# Side-chain swaps in an antibody Fv against an archaeal MIP18 family-like protein

## Sequences and site

Target sequence: MITNVKEEETGVLKVEFVPSSPFCPIAFKLATDIKNAAMKVAGVKKALIYCRGHTMEQQINDMTNKEAQ

Starting Fv, heavy-chain (VH) and light-chain (VL) variable domains: VH: QVQLVESGGGVVQPGRSLRLSCAASGFTSSNVVMHWVRQAPGKGLEWVALISYDSDIIYYSDSVKGRFTISRDNSKNTLYLQLKSLRPDDTAVYYCVGYELLILPGEILHWGQGTLVTVSS VL: DIQMTQSPSSLSASIGDRVTITCRASRHIYDVLNWYQHKPGRAPKLLIYEASKLEAGVPSRFSGSGSGTDFTFTISSLQPEDFATYYCQQDLSEPWAFGGGTKVDIK

Modelled complex:
């Protein structure tokens, strides 16, 4: 599922994942769960989560990476 | 209100072809994935195939791959299943299923009433 | 591919009884599981989605629980109209998989 993890700059983690289906009904929940897990890693101040291979990936990525919580 | 109406079922001989149609209306989203699901007499439900809204993603069950072709015509709001090389074990009620994927967690499933295909000599 | 194992395959119960049906997924499917009622000559009717959420218009005697791999469907007080076959179904990934069904006969 997770296909790429890298530190873009100090304290900023980028995570890419591919859901089990391009039509996965919980892809937004998965993205949110990955973000929450990444933020628990020591030294991480910001996590950018990208869903790939989903028919609504742009909308999911926009909502997941929105700064407002 | 979503409505799905299947048609094109009938009695055919083994080895022959048939085309099923599903007329669709009332979806609230343009991001609808269409499926076919069938049930043979006395058996459970079996997923057959899907097609994405833009027809770019198409999946088949192993039991029909190479024999059935799913397609859709969005200008007519119609889903198709072309059945070729029919076998007696393809005898089933064929259901059209609409899968509306929502941006916030969730989906909406809509079922048609089904159309019967009987394959016998 | 994900397999759904449903049990029992059939049961008989009296009006007013509590009926419990189980499904097990061959791998973790979160809560992405539906329960259907299917009567002969009719389309399957969605009763429960997301493992535990009741579909609109479905009587409250129907309920579902579970997550991960183990799921339970319950009819709290069986009514005469509940004679049907019940199916679980995962829609996390393709191919969709249905349980083998549970035929509920009313004594």
């Amino acid at each position: 599922m997770i296909t790429n993890v890298k530190e873009e700059e100090t304290g900023v983690l980028k995570v890419e994942f591919v859901p089990s289906s391009p039509f996965c009904p919980i892809a937004f929940k998965l993205a949110t769960d990955i973000k929450n897990a990444a933020m628990k890693v020591a030294g991480v101040k910001k996590a950018l989560i990208y869903c790939r291979g989903h028919t609504m990936e742009q909308q999911i990525n926009d909502m997941t990476n929105k700064e407002a919580q | 209100q979503v409505q799905l109406v299947e048609s094109g079922g009938g009695v055919v001989q083994p080895g022959r072809s048939l085309r099923l149609s599903c007329a669709a209306s009332g979806f609230t989203s343009s991001n609808v994935v269409m499926h076919w699901v069938r049930q043979a007499p006395g058996k459970g439900l079996e997923w057959v195939a899907l097609i994405s809204y833009d027809s770019d993603i198409i999946y088949y069950s192993d039991s029909v791959k190479g024999r059935f072709t799913i397609s859709r015509d969005n200008s007519k709001n119609t889903l198709y299943l072309q059945l070729k090389s029919l076998r007696p074990d393809d005898t089933a009620v064929y259901y059209c299923v609409g899968y509306e994927l929502l941006i916030l967690p969730g989906e909406i499933l809509h079922w048609g009433q089904g159309t019967l295909v009987t394959v016998s000599s | 591919d994900i397999q759904m194992t449903q049990s029992p395959s059939s049961l008989s119960a009296s009006i007013g009884d509590r009926v419990t049906i189980t499904c097990r997924a061959s791998r973790h499917i979160y809560d992405v599981l539906n329960w259907y009622q299917h009567k002969p000559g009719r389309a399957p009717k969605l009763l429960i989605y997301e493992a535990s959420k009741l579909e609109a218009g479905v009587p409250s005697r129907f309920s579902g629980s579970g997550s991960g791999t183990d799921f339970t469907f319950t009819i709290s007080s069986l009514q005469p109209e509940d004679f049907a076959t019940y199916y679980c179904q995962q829609d996390l990934s393709e191919p969709w998989a249905f349980g083998g069904g549970t035929k509920v006969d009313i004594k």

The target was a MIP18 family-like domain-containing protein from an unclassified Candidatus Bathyarchaeota archaeon, and the sequence may represent just one of its domains. The site comprised a loop from Ser20 to Ile26, the helical residues Ala27 to Leu30 that follow it, and a second patch around Thr55, Met56 and Met63.

In the starting model, heavy-chain Val33, Leu50, Ser52, Ile57 and Leu101 surrounded target Phe23. The heavy-chain CDR-H3 loop also reached target Pro25, Phe28 and the Met56 patch, while light-chain residues met target Ser20, Ser21, Pro25, Ile26 and Leu30.

All structures and binding effects described here were computed, not measured. Residues are numbered sequentially along each chain, without an antibody numbering scheme. Each trial was compared with the baseline, the best design up to that point.

## Trial 1: heavy-chain Ser52Ile, Leu102Tyr and Leu104Tyr

Heavy-chain Ser52 in CDR-H2 lay against target Phe23. In CDR-H3, Leu102 grazed target Met56 and Leu104 rested on target Phe28. As a result of the three swaps, much predicted affinity was lost, and the baseline stood. The variant could not be placed reliably on the target. Each swap added bulk, so crowding was plausible, but none could be blamed individually.

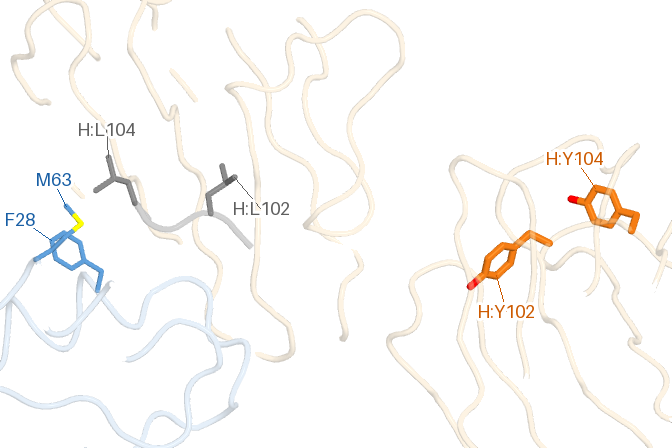
Heavy-chain Leu104Tyr and Leu102Tyr are laid onto the earlier pose near target Phe28 and Met63, with old side chains gray, new ones orange and target residues blue. Each close-up shows one of several predicted models, with close polar atoms joined by dashes; the discussion ignores those that don't recur across predictions.

## Trial 2: heavy-chain Gly106Ala and light-chain Glu94Leu

Heavy-chain Gly106 had no consistent target contact, whereas light-chain Glu94 in CDR-L3 hydrogen-bonded to target Ser21. The pair was a large loss for predicted binding and was discarded. No dependable pose emerged. Leucine cannot form the glutamate's side-chain hydrogen bond, and alanine restricts a backbone more than glycine, so either could have been responsible.

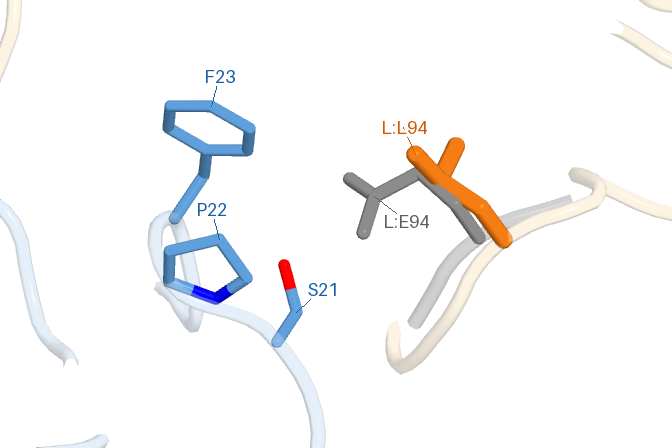
Light-chain Glu94Leu is laid onto the earlier pose beside target Ser21, Pro22 and Phe23.

## Trial 3: heavy-chain Ile103Leu and Pro105Asp

Heavy-chain Ile103 lay across target Met56, Gln59, Ile60 and Met63, while Pro105 only brushed target Pro25. The two swaps amounted to an upgrade to predicted binding, and the variant became the baseline.

Heavy-chain Leu103 kept the same partners except Ile60. Asp105 packed against target Ile26, Phe28 and Lys29 and hydrogen-bonded to the backbone of the latter two. Heavy-chain Gly106 also gained a backbone-to-backbone bond with target Pro25. The first turn of a helix exposes backbone NH groups that a carboxylate can cap, which made the aspartate the likelier contributor, although this trial did not separate the swaps.

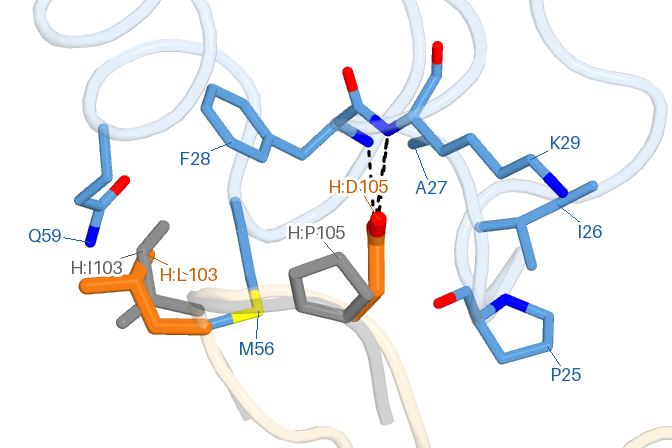
Heavy-chain Ile103Leu and Pro105Asp are shown with target Pro25 through Lys29, Met56 and Gln59.

## Trial 4: heavy-chain Leu104Gly

Heavy-chain Leu104 now touched both target Phe28 and Met63. Owing to the swap, the modelled complex weakened, and leucine was retained. Glycine scarcely reached Phe28, and neighboring heavy-chain Asp105 lost its packing on target Ile26 and its bonds to the Phe28 and Lys29 backbone. Removing the side chain probably left a hydrophobic patch uncovered and may also have loosened the loop.

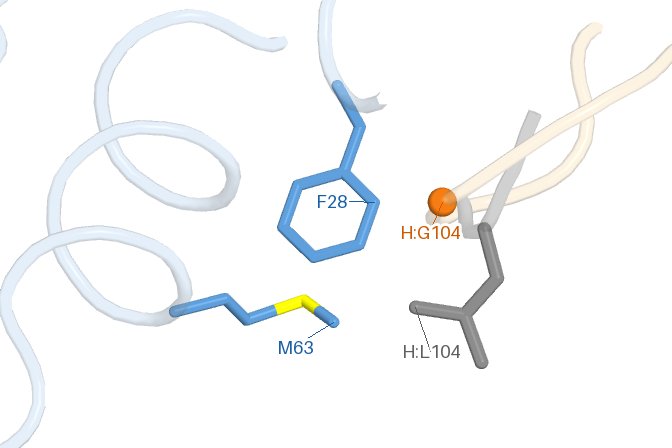
Heavy-chain Leu104Gly is shown beside target Phe28 and Met63.

## Trial 5: heavy-chain Val32Ser, Tyr99Arg and Asp105Thr

Heavy-chain Val32 in CDR-H1 had no lasting target contact, Tyr99 hydrogen-bonded to the backbone of target Phe23, and Asp105 engaged the start of the target helix. Against the target, the combination made for a far worse predicted binder and was dropped. Its placement was too uncertain to assign contacts. Losing the carboxylate or bringing arginine near the hydrophobic target loop could each have mattered, as could an indirect effect of Ser32.

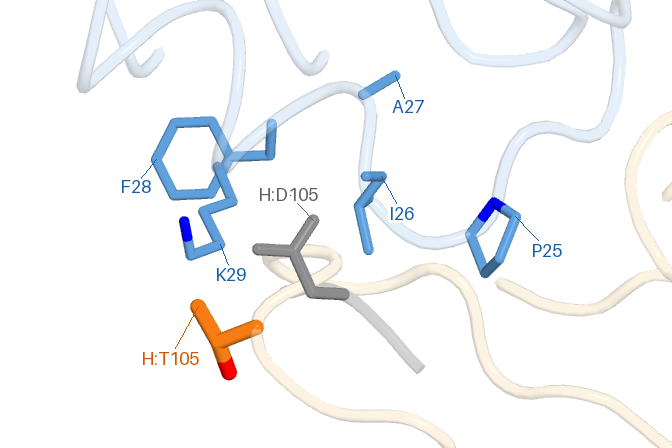
Heavy-chain Asp105Thr is shown with target Pro25 through Lys29.

## Trial 6: heavy-chain Gly106Leu and light-chain Leu92Asn

Heavy-chain Gly106 shared a backbone bond with target Pro25. Light-chain Leu92 packed against target Ile26 and bonded through its backbone to target Ser20. As a result of these swaps, predicted affinity was lost, and neither was kept.

Heavy-chain Leu106 made no stable contact. Light-chain Asn92 added a hydrogen bond to Ser20 but left Ile26. Elsewhere, heavy-chain Leu50 and Leu101 came off target Phe23, and Tyr59 came off target Pro22. Heavy-chain Tyr99 gained packing on Phe23, and Asp105 gained contacts with target Pro25 and the Ala27 backbone. The new contacts apparently did not repay those lost.

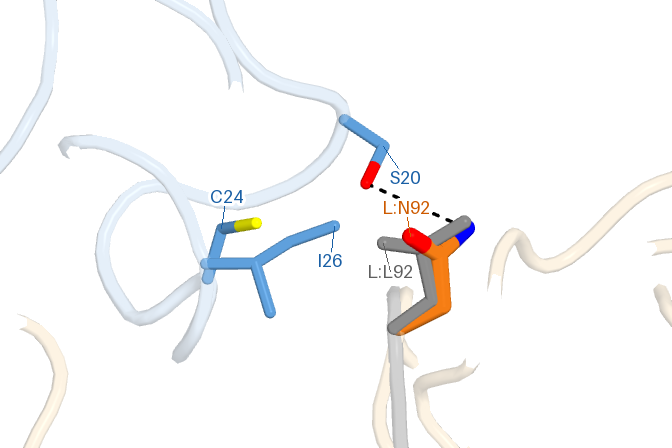
Light-chain Leu92Asn is shown with target Ser20, Cys24 and Ile26.

## Trial 7: light-chain Ser93Glu

Light-chain Ser93 in CDR-L3 rested against target Ser20. The swap was a gain for predicted binding and entered the baseline. Glu93 kept that packing and added a hydrogen bond to Ser20, while light-chain Leu92 lost its backbone bond to the same serine. Heavy-chain Asp105 gained contact with target Pro25. The longer, charged side chain plausibly offered Ser20 a better hydrogen-bond acceptor.

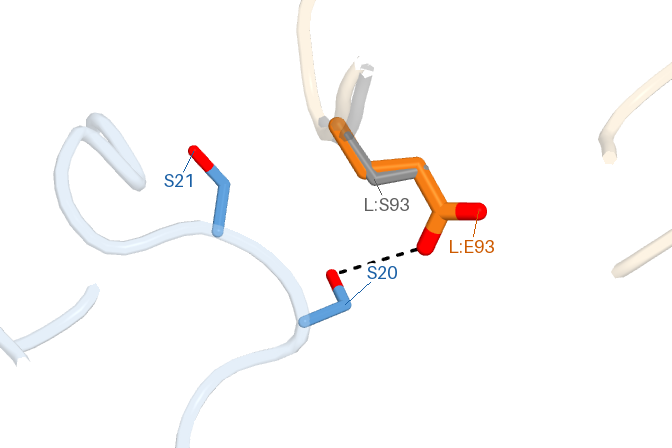
Light-chain Ser93Glu is shown beside target Ser20 and Ser21.

## Trial 8: heavy-chain Tyr59Phe and Tyr99Asn, light-chain Leu92Pro

Heavy-chain Tyr59 packed against target Pro22, Tyr99 bonded to the target Phe23 backbone, and light-chain Leu92 touched target Ile26. The set was a downgrade to predicted binding and was not adopted.

Heavy-chain Phe59 only skimmed Pro22, and Asn99 had no persistent contact. Light-chain Pro92 traded Ile26 for a backbone bond to target Ser20, while Glu93 lost its own bond there. Heavy-chain Leu101 also left target Pro25 and Met56. These losses were too dispersed to attribute to one swap.

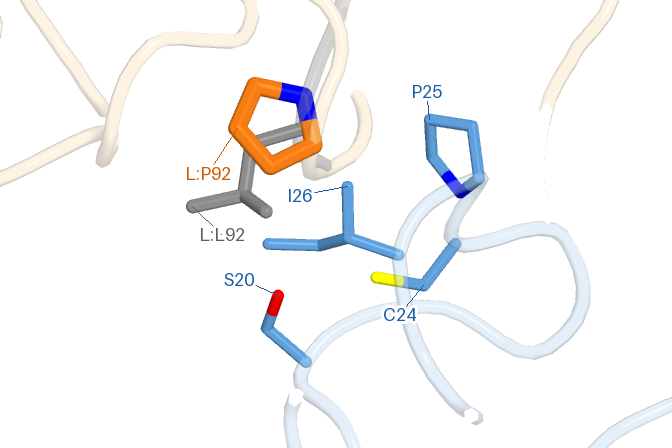
Light-chain Leu92Pro is shown with target Ser20, Cys24, Pro25 and Ile26.

## Trial 9: heavy-chain Leu104Gly

This swap was repeated on the baseline carrying light-chain Glu93, in which heavy-chain Leu104 still touched target Phe28 and Met63. Owing to it, the modelled complex again weakened, and leucine stayed. Glycine held no regular contact, but this time heavy-chain Asp105 kept its bonds. The leucine's own hydrophobic packing was therefore the simplest explanation for both results.

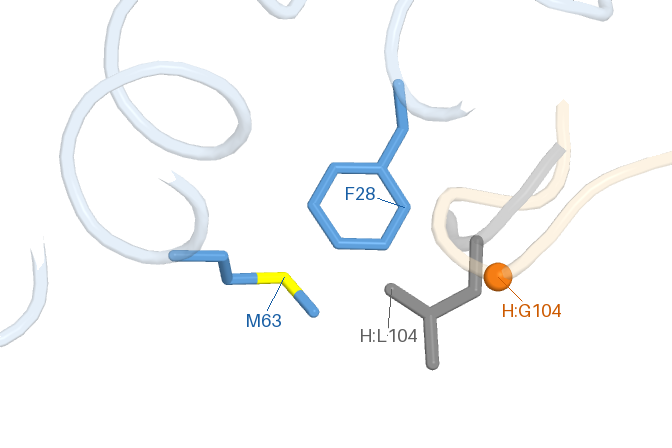
Heavy-chain Leu104Gly is shown with target Phe28 and Met63.

## Trial 10: heavy-chain Leu101Lys

Heavy-chain Leu101 in CDR-H3 bridged target Phe23, Pro25 and Met56. Against the target, the swap made for a much worse predicted binder and was rejected. Lys101 still touched Pro25 and Met56 and gained a hydrogen bond to the Pro25 backbone, but it left Phe23. Heavy-chain Asp105 also lost its packing on Pro25. The new bond probably could not offset the lost packing and the cost of placing a charge among nonpolar residues.

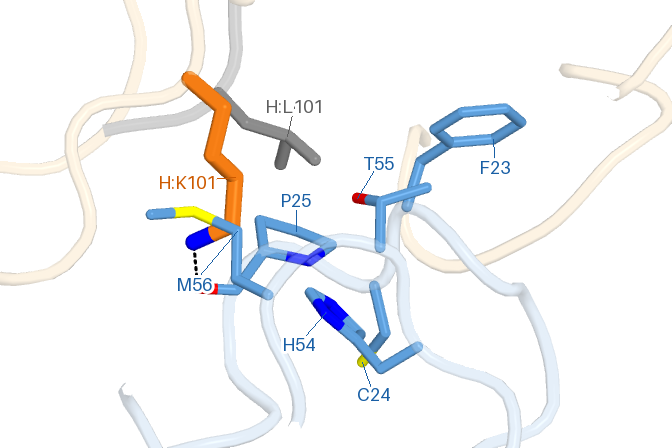
Heavy-chain Leu101Lys is shown with target Phe23, Cys24, Pro25, His54, Thr55 and Met56.

## Trial 11: heavy-chain Val33Ala

Heavy-chain Val33 in CDR-H1 packed against target Phe23. As a result of the swap, a great deal of predicted affinity was lost, and the baseline was unchanged. No trustworthy pose was obtained. Alanine lacks valine's branching methyl groups, so it may have left a gap beside the aromatic ring.

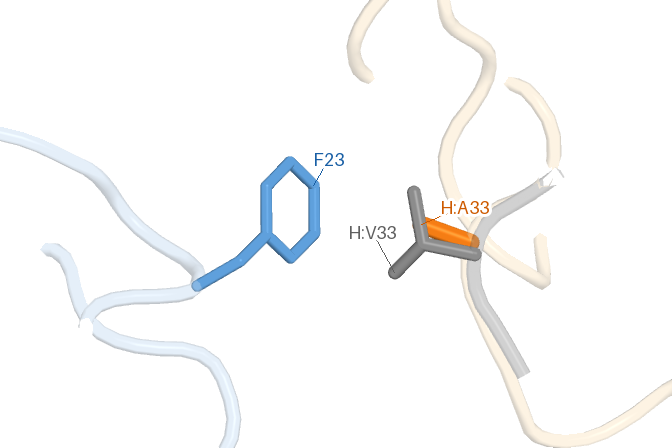
Heavy-chain Val33Ala is laid onto the earlier pose beside target Phe23.

## Trial 12: heavy-chain Val33Arg

The same heavy-chain valine, in contact with target Phe23, was next exchanged for a long, charged residue. The swap was a severe loss for predicted binding and was set aside. Again the complex had no reliable arrangement. Together with the alanine result, this suggested that the position needed a nonpolar side chain close to valine in size.

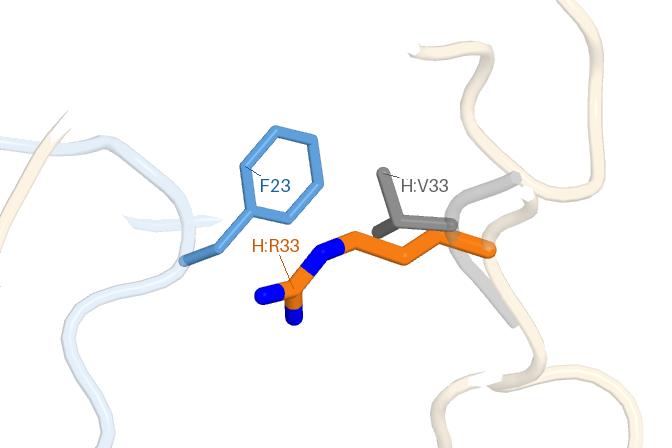
Heavy-chain Val33Arg is shown with target Phe23.

## Trial 13: heavy-chain Leu50Val

Heavy-chain Leu50 in CDR-H2 was another neighbor of target Phe23. The swap proved an upgrade to predicted binding and was carried forward. Val50 still packed on the ring, while heavy-chain Tyr99 lost its bond to the Phe23 backbone. The contacts did not explain the gain, though a shorter side chain may have let the ring settle more comfortably.

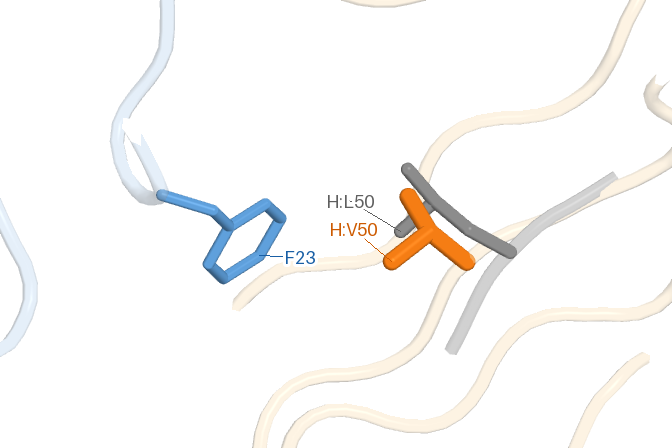
Heavy-chain Leu50Val is shown beside target Phe23.

## Trial 14: heavy-chain Asp105Leu

Heavy-chain Asp105 packed against target Pro25, Ile26 and Phe28 and hydrogen-bonded to the backbone of Ala27, Phe28 and Lys29. Owing to the swap, the modelled complex weakened, so aspartate remained.

Leu105 made no sustained contact, and heavy-chain Gly106 lost its bond to target Pro25, although Leu103 picked up target Ile60. Leucine resembles aspartate in shape, but its side chain accepts no hydrogen bonds. This single swap thus supported the helix-capping interpretation.

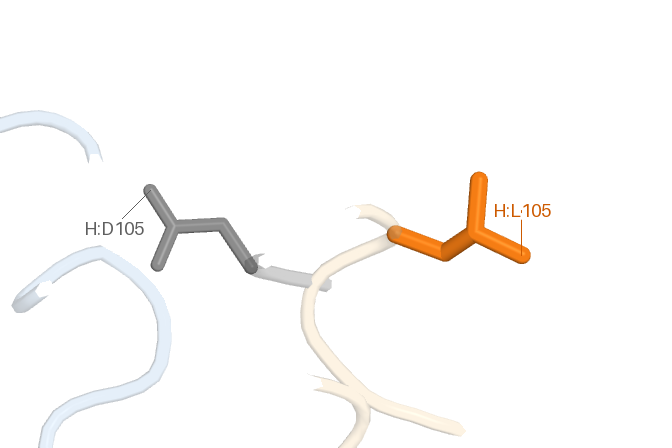
Heavy-chain Asp105Leu is shown with the old binder laid onto the new pose and no target residues drawn.

## Trial 15: heavy-chain Asn31Val

Heavy-chain Asn31 in CDR-H1 lightly touched target Thr55 and Met56. Against the target, the swap made for a worse predicted binder and was not kept. Val31 packed on Met56, and heavy-chain Leu103 reached target Ile60. However, heavy-chain Asp105 lost its contact with target Pro25 and its bond to the Ala27 backbone. Extra packing at the edge may have shifted the Fv at the expense of the helix cap.

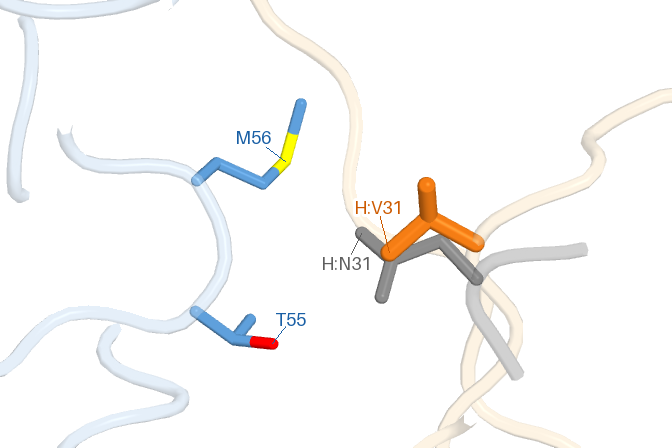
Heavy-chain Asn31Val is shown beside target Thr55 and Met56.

## Trial 16: heavy-chain Ile57Val

Heavy-chain Ile57 in CDR-H2 touched target Pro22 and Phe23. As a result of the swap, predicted affinity was neither appreciably gained nor lost, and the baseline kept isoleucine. Val57 held Phe23 but no longer reached Pro22, suggesting that this particular proline contact contributed little.

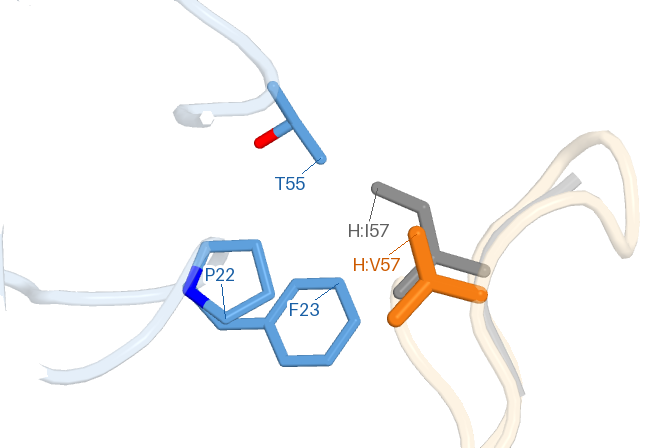
Heavy-chain Ile57Val is shown with target Pro22, Phe23 and Thr55.

## Trial 17: heavy-chain Tyr53His, Leu103Ile and Glu107Ala

Heavy-chain Tyr53 had no consistent target contact, Leu103 touched target Met56 and Gln59, and Glu107 lay against target Pro25. Together, the swaps were a gain for predicted binding and formed the new baseline.

Heavy-chain His53 likewise made no steady contact. Ile103, the original residue, packed on target Met56 and Met63. Ala107 only grazed Pro25, which heavy-chain Tyr99 now packed against. More nonpolar surroundings for the proline may have helped, as may the renewed Met63 contact, but no swap was isolated.

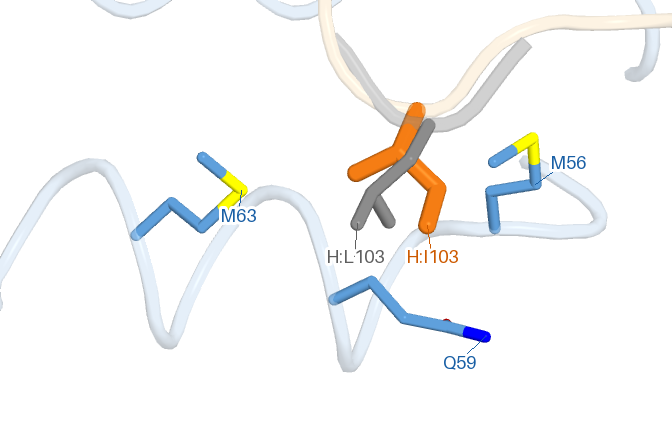
Heavy-chain Leu103Ile is shown with target Met56, Gln59 and Met63.

## The final design

The design from trial 17 was the best overall, with far better predicted binding than the start and a confidently modelled interface. It differed from the start by heavy-chain Leu50Val, Tyr53His, Pro105Asp and Glu107Ala and light-chain Ser93Glu.

Final sequence: VH: QVQLVESGGGVVQPGRSLRLSCAASGFTSSNVVMHWVRQAPGKGLEWVAVISHDSDIIYYSDSVKGRFTISRDNSKNTLYLQLKSLRPDDTAVYYCVGYELLILDGAILHWGQGTLVTVSS VL: DIQMTQSPSSLSASIGDRVTITCRASRHIYDVLNWYQHKPGRAPKLLIYEASKLEAGVPSRFSGSGSGTDFTFTISSLQPEDFATYYCQQDLEEPWAFGGGTKVDIK

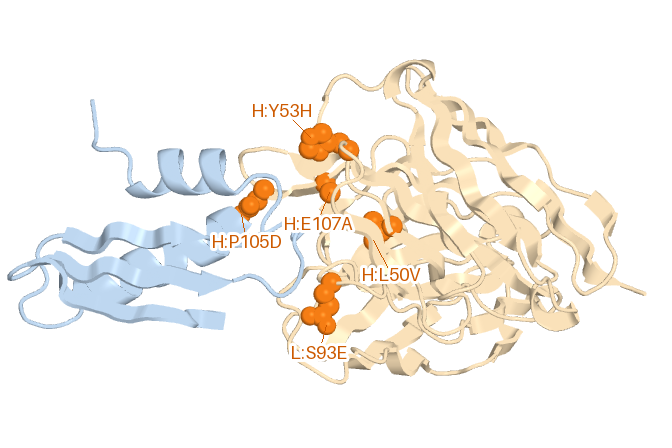
The whole final complex is shown with the target pale blue, the binder pale orange and side chains that differ from the start as orange spheres.

## What the target wants from a binder

The predictions favored a close-fitting, largely nonpolar pocket around target Phe23, with valine at heavy-chain 33 and 50, leucine at 101, and isoleucine or valine at 57. They also favored hydrophobic cover for target Phe28, Met56 and Met63, supplied by heavy-chain Leu104 and either isoleucine or leucine at 103. Light-chain Tyr30, Val32 and Leu92 covered target Ile26, though the first two were never varied.

Polar groups were favored where they had specific partners: heavy-chain Asp105 at the exposed backbone of target Ala27 to Lys29, and light-chain Glu93 at target Ser20. Heavy-chain Gly106 and light-chain Glu94 also made hydrogen bonds and appeared worth keeping, but were changed only alongside other swaps.

The predictions disfavored positive charge at heavy-chain 33 or 101, truncation at 33 or 104, and hydrophobic replacements at 31 or 105. An added hydrogen bond or packing contact did not ensure better predicted binding when the Phe23 pocket or the helix cap was disturbed.